Interviewer: An arginine sits on a strand just before a threonine-rich loop, marking our site on this Actinomycetes thioesterase. We start with a nanobody, and both chains are numbered sequentially.

Target: MTHRDAFNAALAHLVPQAHRMGVRAVELEPGRIACRVPLDGNGNHIGTMYAGVLFTVAEVLGGGICLPSFDLTRYYPVVRSVRIDFTKPARTDVVAEAALDGIEAIRTEVQAHGRADFTLNATLRDTTGIVVASTEGAYQLRAR

Starting binder: EVQLVESGGGLVQAGGSLRLSCVASGITSSIASMAWYRQPPGNERDWVATILARLTFYADSVKGRFTVSRDNAKNTLYLQMNSLEPEDTATYYCWDIQKDIWGQGTLVTVSS

The two are predicted to dock like this:
């Protein structure tokens, strides 16, 4: 079972509203995550994606990116803040992706001090590749 | 310092096939998130196909006829174009979505 498949299997239990929206990881590797969310069922009154759905697909990236890189039986991620900027209407399915550098430094810090801060910035694109939103997320990995 | 060079365009009869290539040179960007656009004569650039996070997307007008793919070892994005129609006549551009870099274009002419 890949990390992507494990995340998707767990999502219904861990974040049922994201699962109901149709949020699914499509790529999940050490330091890299992408999730897709469909427009169908998630539109607003003018046929663009509801802003809360855009926030959701971006926000779940922070927990998901930890799965392939950290021992989540010993550590857990928390979100501290997420800023989202909406730059263009989303009129298709949306793919949100983020990368995380410095995984070993984060691992060393959480092992040494019980906590490690990290930043995750996401870009949300429609199916034509156009950026529709972006996020700046502050997260912390904590020892259990 | 990253450059994209398209090739494979040319003159082809309707019903024919072409394969376009877009070679990325220079340091960096994975070709994991790339797109093909085309500009018909006298018209605006139209979206054709996208690879985004391992997913592929196609404009309705090309769905079933065109296939986008990549070879990461060669830093090359491909567009396989089958069952070509005169309406496919355009200059085709590849786009590195993350770097926001475009190639110079390759002309495809489909004769009836």
């Amino acid at each position: 079972m890949t990390h992507r498949d494990a995340f998707n299997a767990a999502l219904a239990h861990l974040v049922p509203q994201a699962h109901r929206m149709g949020v699914r990881a499509v790529e999940l590797e050490p330091g890299r995550i992408a999730c897709r969310v469909p427009l169908d069922g998630n539109g607003n009154h003018i046929g663009t994606m509801y802003a809360g759905v855009l926030f959701t697909v971006a926000e779940v990236l922070g927990g998901g990116i930890c799965l392939p890189s950290f021992d989540l039986t010993r550590y857990y991620p928390v979100v501290r803040s997420v800023r989202i900027d909406f730059t263009k209407p989303a009129r298709t399915d949306v793919v949100a992706e983020a990368a995380l550098d410095g995984i070993e430094a984060i691992r060393t810090e959480v092992q040494a001090h019980g906590r490690a801060d990290f930043t995750l910035n996401a870009t949300l694109r429609d199916t034509t590749g156009i950026v529709v939103a972006s996020t700046e997320g502050a997260y912390q990995l904590r020892a259990r | 310092e990253v450059q994209l060079v398209e090739s494979g365009g040319g003159l082809v009869q309707a019903g024919g096939s072409l394969r376009l290539s877009c070679v990325a040179s220079g340091i960096t960007s994975s070709i994991a998130s790339m797109a093909w656009y085309r500009q018909p004569p006298g018209n605006e650039r139209d979206w054709v196909a996208t690879i985004l996070a391992r997913l592929t997307f196609y404009a309705d007008s090309v769905k079933g006829r065109f296939t986008v793919s990549r070879d990461n070892a060669k830093n090359t994005l491909y567009l396989q174009m089958n069952s070509l129609e005169p309406e496919d006549t355009a200059t085709y551009y590849c786009w590195d979505i993350q770097k926001d870099i475009w190639g110079q274009g390759t002309l495809v002419t489909v004769s009836s």

How do they meet?

Designer: That arginine is the target's R125. The binder's CDR2 lies across the neighbouring strands, while CDR3 and the framework residues Y37 and W47 meet the loop. All structures and outcomes here are computed predictions, plausible but untested. Each step is compared with the reference, the best design so far.

Interviewer: What does F57→R do in the binder's CDR2?

Designer: It is far inferior by the score. F57 rests against the target's R36, V95 and T127, whereas the variant has no reliable pose. Arginine probably suits this spot poorly, bringing positive charge next to R36.

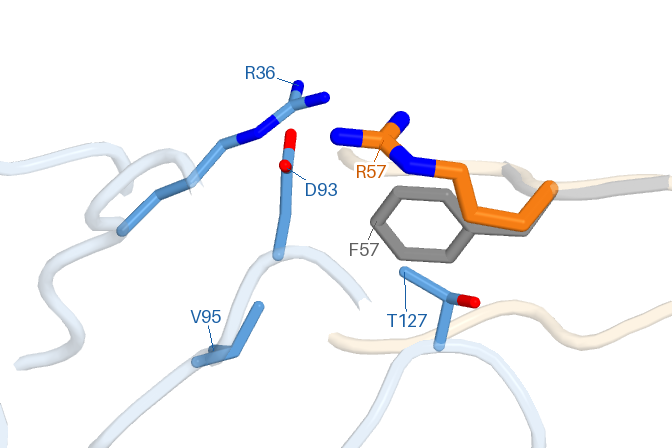
F57→R overlaid on the earlier pose near R36, V95 and T127, with the old side chain gray, the new one orange and target residues blue. These views use one predicted model apiece and draw its polar contacts as dashes; the text follows the consensus of the predictions, so the two can differ.

Interviewer: And T50→K, also in CDR2?

Designer: Predicted affinity is much lower. T50 hydrogen-bonds to the backbone of the target's T127, and with lysine the model cannot place the binder confidently. A long side chain may not fit so near the loop.

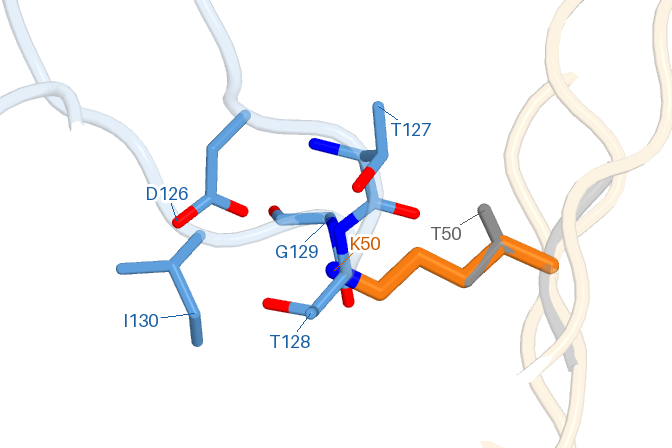
T50→K overlaid on the earlier pose beside target residues D126 to I130.

Interviewer: How about I31→L in CDR1 with L55→G in CDR2?

Designer: The pair is predicted to destabilize the complex greatly, leaving its pose uncertain. I31 has no consistent target contact, while L55 leans on the target's V26 and R36. Losing that leucine is the likelier cause, though neither mutation is tried alone.

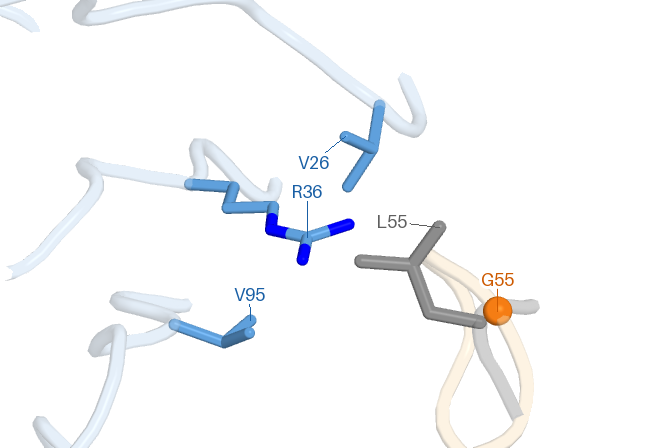
L55→G overlaid on the earlier pose near the target's V26, R36 and V95.

Interviewer: What happens with Q98→D in CDR3?

Designer: It is superior by the score and becomes the reference. Glutamine only grazes the target's E97 and R125. Aspartate forms a salt bridge with R125, which apparently outweighs having the negative E97 nearby.

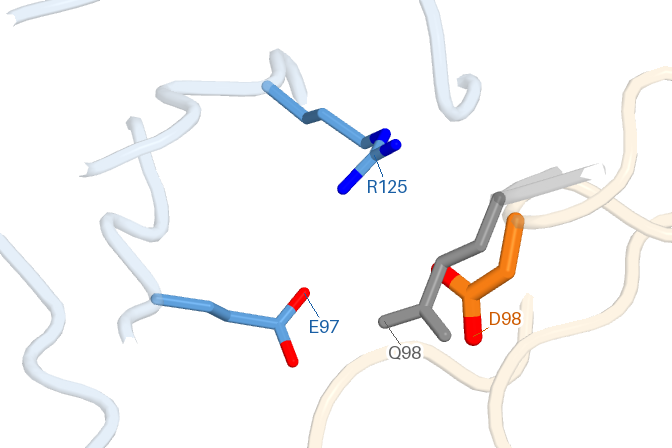
Q98→D beside the target's E97 and R125.

Interviewer: Next come S33→N in CDR1 and L52→M in CDR2.

Designer: Predicted affinity is much higher, and both are carried forward. Serine hardly reaches the target's E97, but asparagine hydrogen-bonds to it. Methionine keeps leucine's packing against V95 and R125, while the binder's F57 loses touch with R36. The new bond is a plausible explanation, but the credit belongs to the pair.

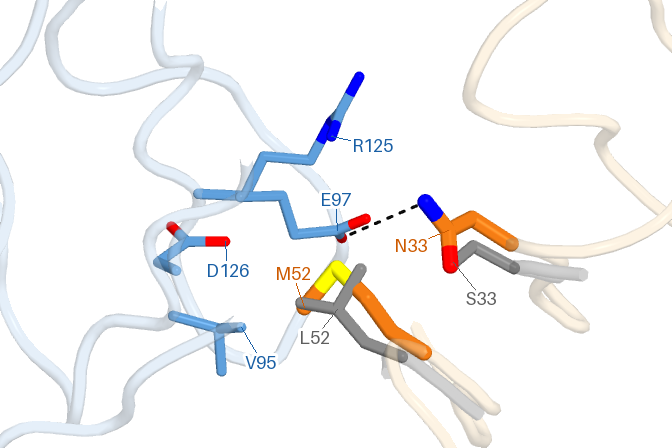
S33→N and L52→M near the target's V95, E97 and R125.

Interviewer: What about T50→M together with D98→S?

Designer: This is far inferior by the score, and no dependable pose emerges. It removes both the threonine that bonds to the target's T127 and the aspartate that pairs with R125. Either loss could be responsible.

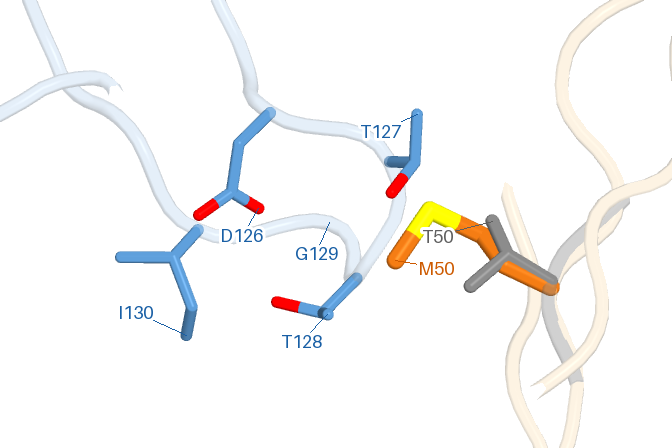
T50→M overlaid on the earlier pose beside target residues D126 to I130.

Interviewer: Back at binder position 57, how does F57→V fare?

Designer: It is predicted to destabilize the complex severely. The reference's ring covers the target's V95 and T127, while valine yields no trustworthy pose. Taken with the arginine result, this suggests a need for a broad nonpolar surface.

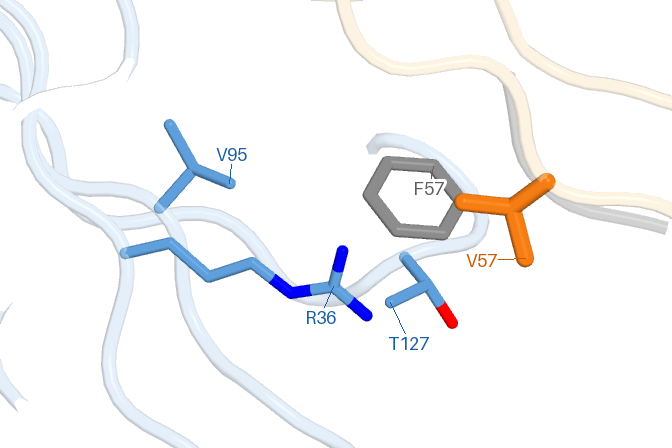
F57→V near the target's R36, V95 and T127.

Interviewer: And R54→Y in CDR2?

Designer: Predicted affinity is far lower. Tyrosine still lies against the target's E27 but cannot make arginine's salt bridge to it. This acidic patch, which includes E29, seems to prefer a positive partner.

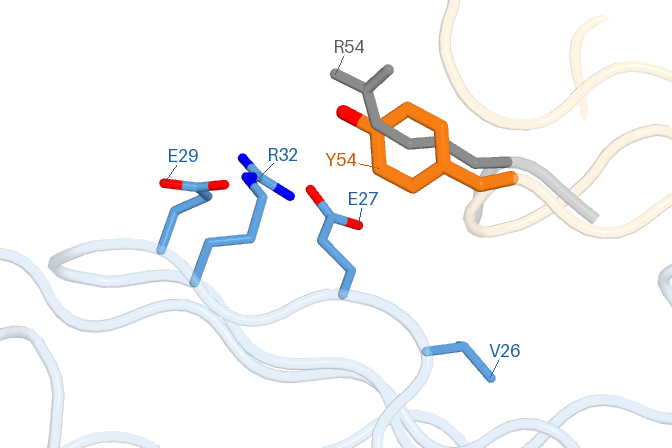
R54→Y near the target's V26, E27 and E29.

Interviewer: Suppose R54→Y comes with D98→E?

Designer: That is also far inferior to the reference by the score. Tyrosine again loses the bridge to the target's E27, and the longer glutamate sits near the negative E97 without bridging to R125. Since R54→Y alone is so costly, the glutamate's share is unclear.

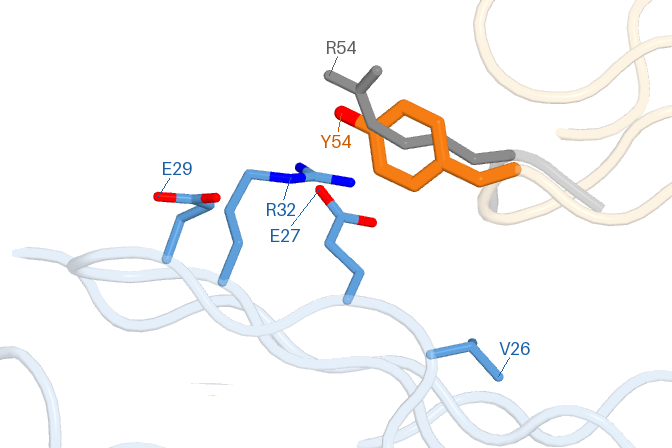
R54→Y, from the double mutant, near the target's E27 and E29.

Interviewer: What does I97→V do in CDR3?

Designer: The score is essentially unchanged, so the reference stays. Valine touches the target's R125 and G129 just as isoleucine does, so the extra carbon seems to add little.

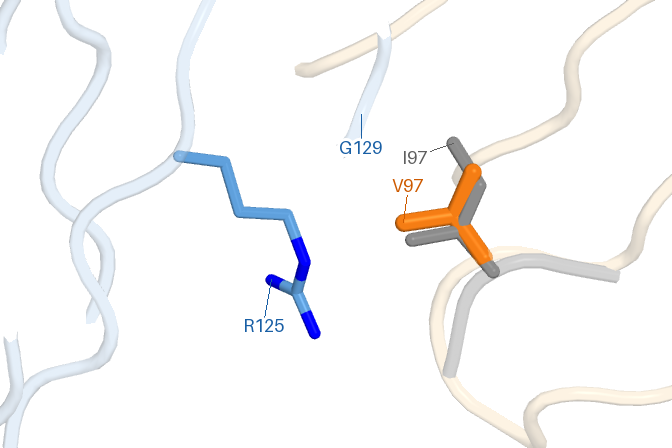
I97→V beside the target's R125 and G129.

Interviewer: And A53→S in CDR2?

Designer: It is inferior by the score. Alanine only brushes the target's V26, E27, A34, V95 and E97, while serine adds a hydrogen bond to E97. The contacts do not explain the decline, though partly burying a hydroxyl may carry a cost.

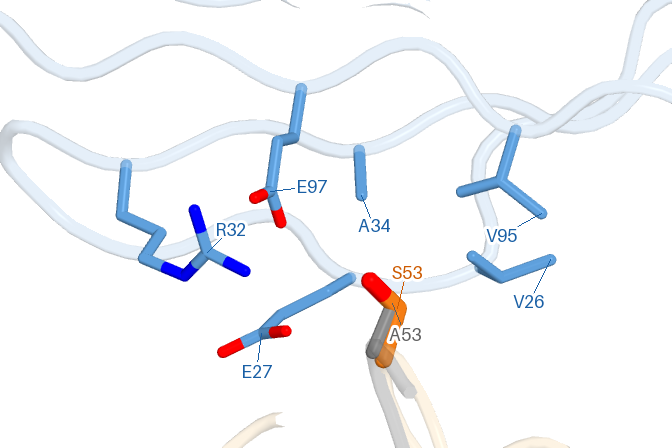
A53→S among the target's V26, E27, A34, V95 and E97.

Interviewer: What about two lysines, N33→K and A53→K?

Designer: They are predicted to destabilize the complex strongly. Both form salt bridges with the target's E97, replacing N33's hydrogen bond, and K53 also pairs with E27. However, the binder's R54 loses E27 and approaches the target's positive R4, while F57 trades V95 for R36. The new bridges seem to come at the expense of the existing fit.

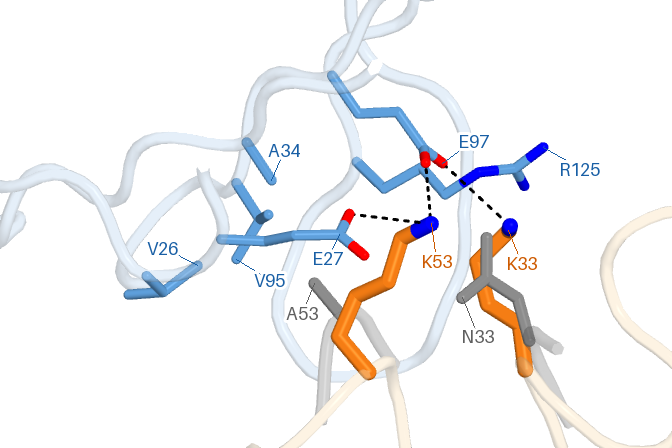
N33→K and A53→K near the target's E27, E97 and R125.

Interviewer: How does R54→K compare?

Designer: Predicted affinity is about level, and arginine stays. Lysine lies against the target's E27 without a salt bridge. Tyrosine does that too and fares far worse, so positive charge may matter more than the specific bridge.

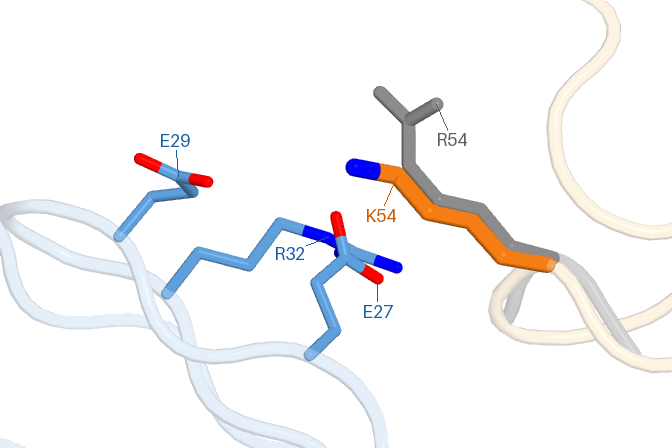
R54→K near the target's E27, E29 and R32.

Interviewer: Next is N33→F with A53→V.

Designer: The combination is far inferior by the score. Phenylalanine contacts the target's E97 but cannot hydrogen-bond to it, and valine presses on E27. The binder's R54 loses its packing there and nears the target's R4. Although the binder's T50 and M52 gain packing on T127, added nonpolar bulk seems ill suited to these glutamates.

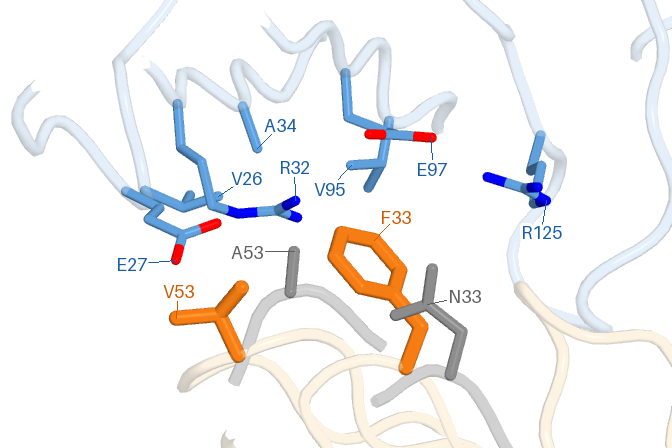
N33→F and A53→V near the target's E27, V95 and E97.

Interviewer: What does L55→R do?

Designer: Predicted affinity is much lower. Arginine keeps leucine's contact with the target's V26, but packing against R36 gives way to like charges side by side. Repulsion may shift CDR2, since the binder's R54 loses E27 and F57 loses V95.

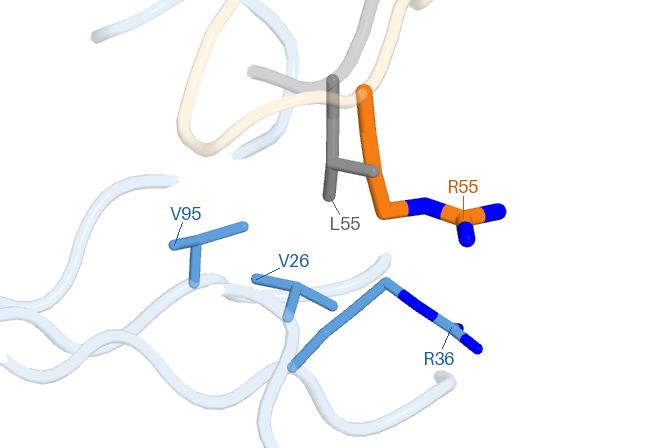
L55→R near the target's V26, R36 and V95.

Interviewer: And N33→K with W95→Q in CDR3?

Designer: This is predicted to destabilize the complex greatly. Lysine bridges to the target's E97 but lies near the positive R32 and R125. Glutamine keeps none of tryptophan's packing on G129 and I130. The binder's M52 gains contact with G129, but Y37 loses its bond to the T128 backbone. Either mutation could contribute.

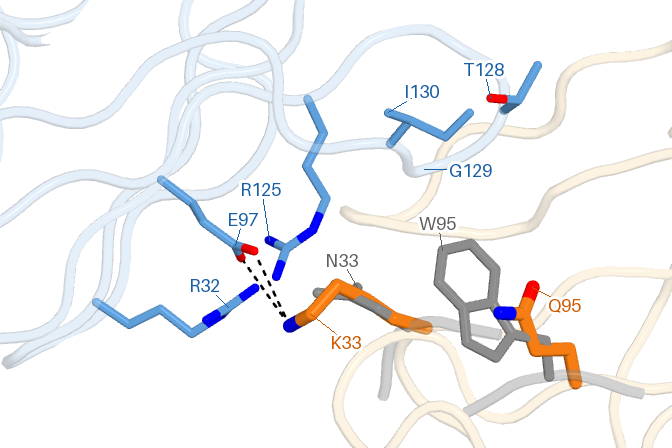
N33→K and W95→Q near the target's E97, R125, G129 and I130.

Interviewer: What about I97→L?

Designer: It is superior by the score and becomes the reference. Leucine keeps the packing on the target's R125 and G129 and adds a backbone hydrogen bond to R125, while the binder's F57 regains R36. Isoleucine and valine both branch next to the backbone, so leucine's more distant branch may let the chain settle closer.

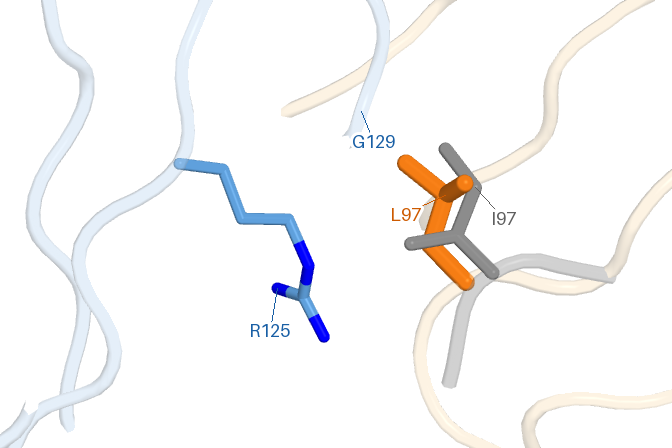
I97→L beside the target's R125 and G129.

Interviewer: Which design is best overall?

Designer: That one, carrying S33→N, L52→M, I97→L and Q98→D. It is far superior to the start by the score, and its interface is confidently predicted.

Final binder: EVQLVESGGGLVQAGGSLRLSCVASGITSSIANMAWYRQPPGNERDWVATIMARLTFYADSVKGRFTVSRDNAKNTLYLQMNSLEPEDTATYYCWDLDKDIWGQGTLVTVSS

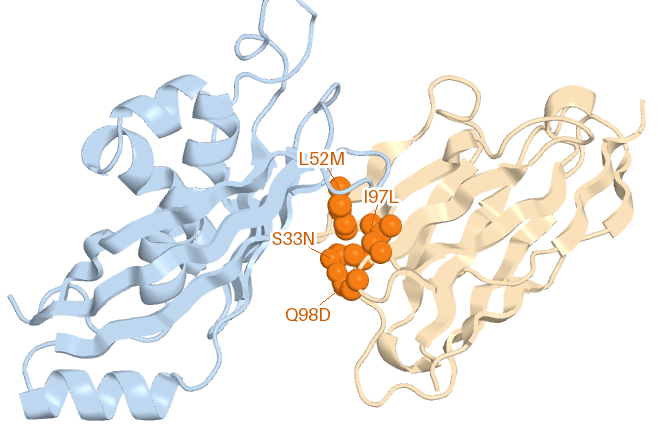
The final complex, with the target pale blue, the binder pale orange and the mutated side chains as orange spheres.

Interviewer: So what does this target want from a binder?

Designer: The predictions favor nonpolar cover over the target's V26, V95 and the stem of R36, supplied by the binder's M52, L55 and F57. Along the target's T127 to I130 loop, they favor keeping Y37 and the small T50 for backbone hydrogen bonds, with W47 and W95 for aromatic packing.

Around the target's R125, they favor leucine at binder position 97 and aspartate at 98. The target's glutamates appear to suit a neutral hydrogen-bond donor at 33, facing E97, and a positive residue at 54, facing E27 and E29, with alanine left at 53.

They disfavor positive charge near the target's R36, long side chains at binder position 50 and shrinking the large nonpolar residues. They also discourage adding hydrogen bonds or salt bridges at 53, where every larger side chain tried comes with lower predicted affinity.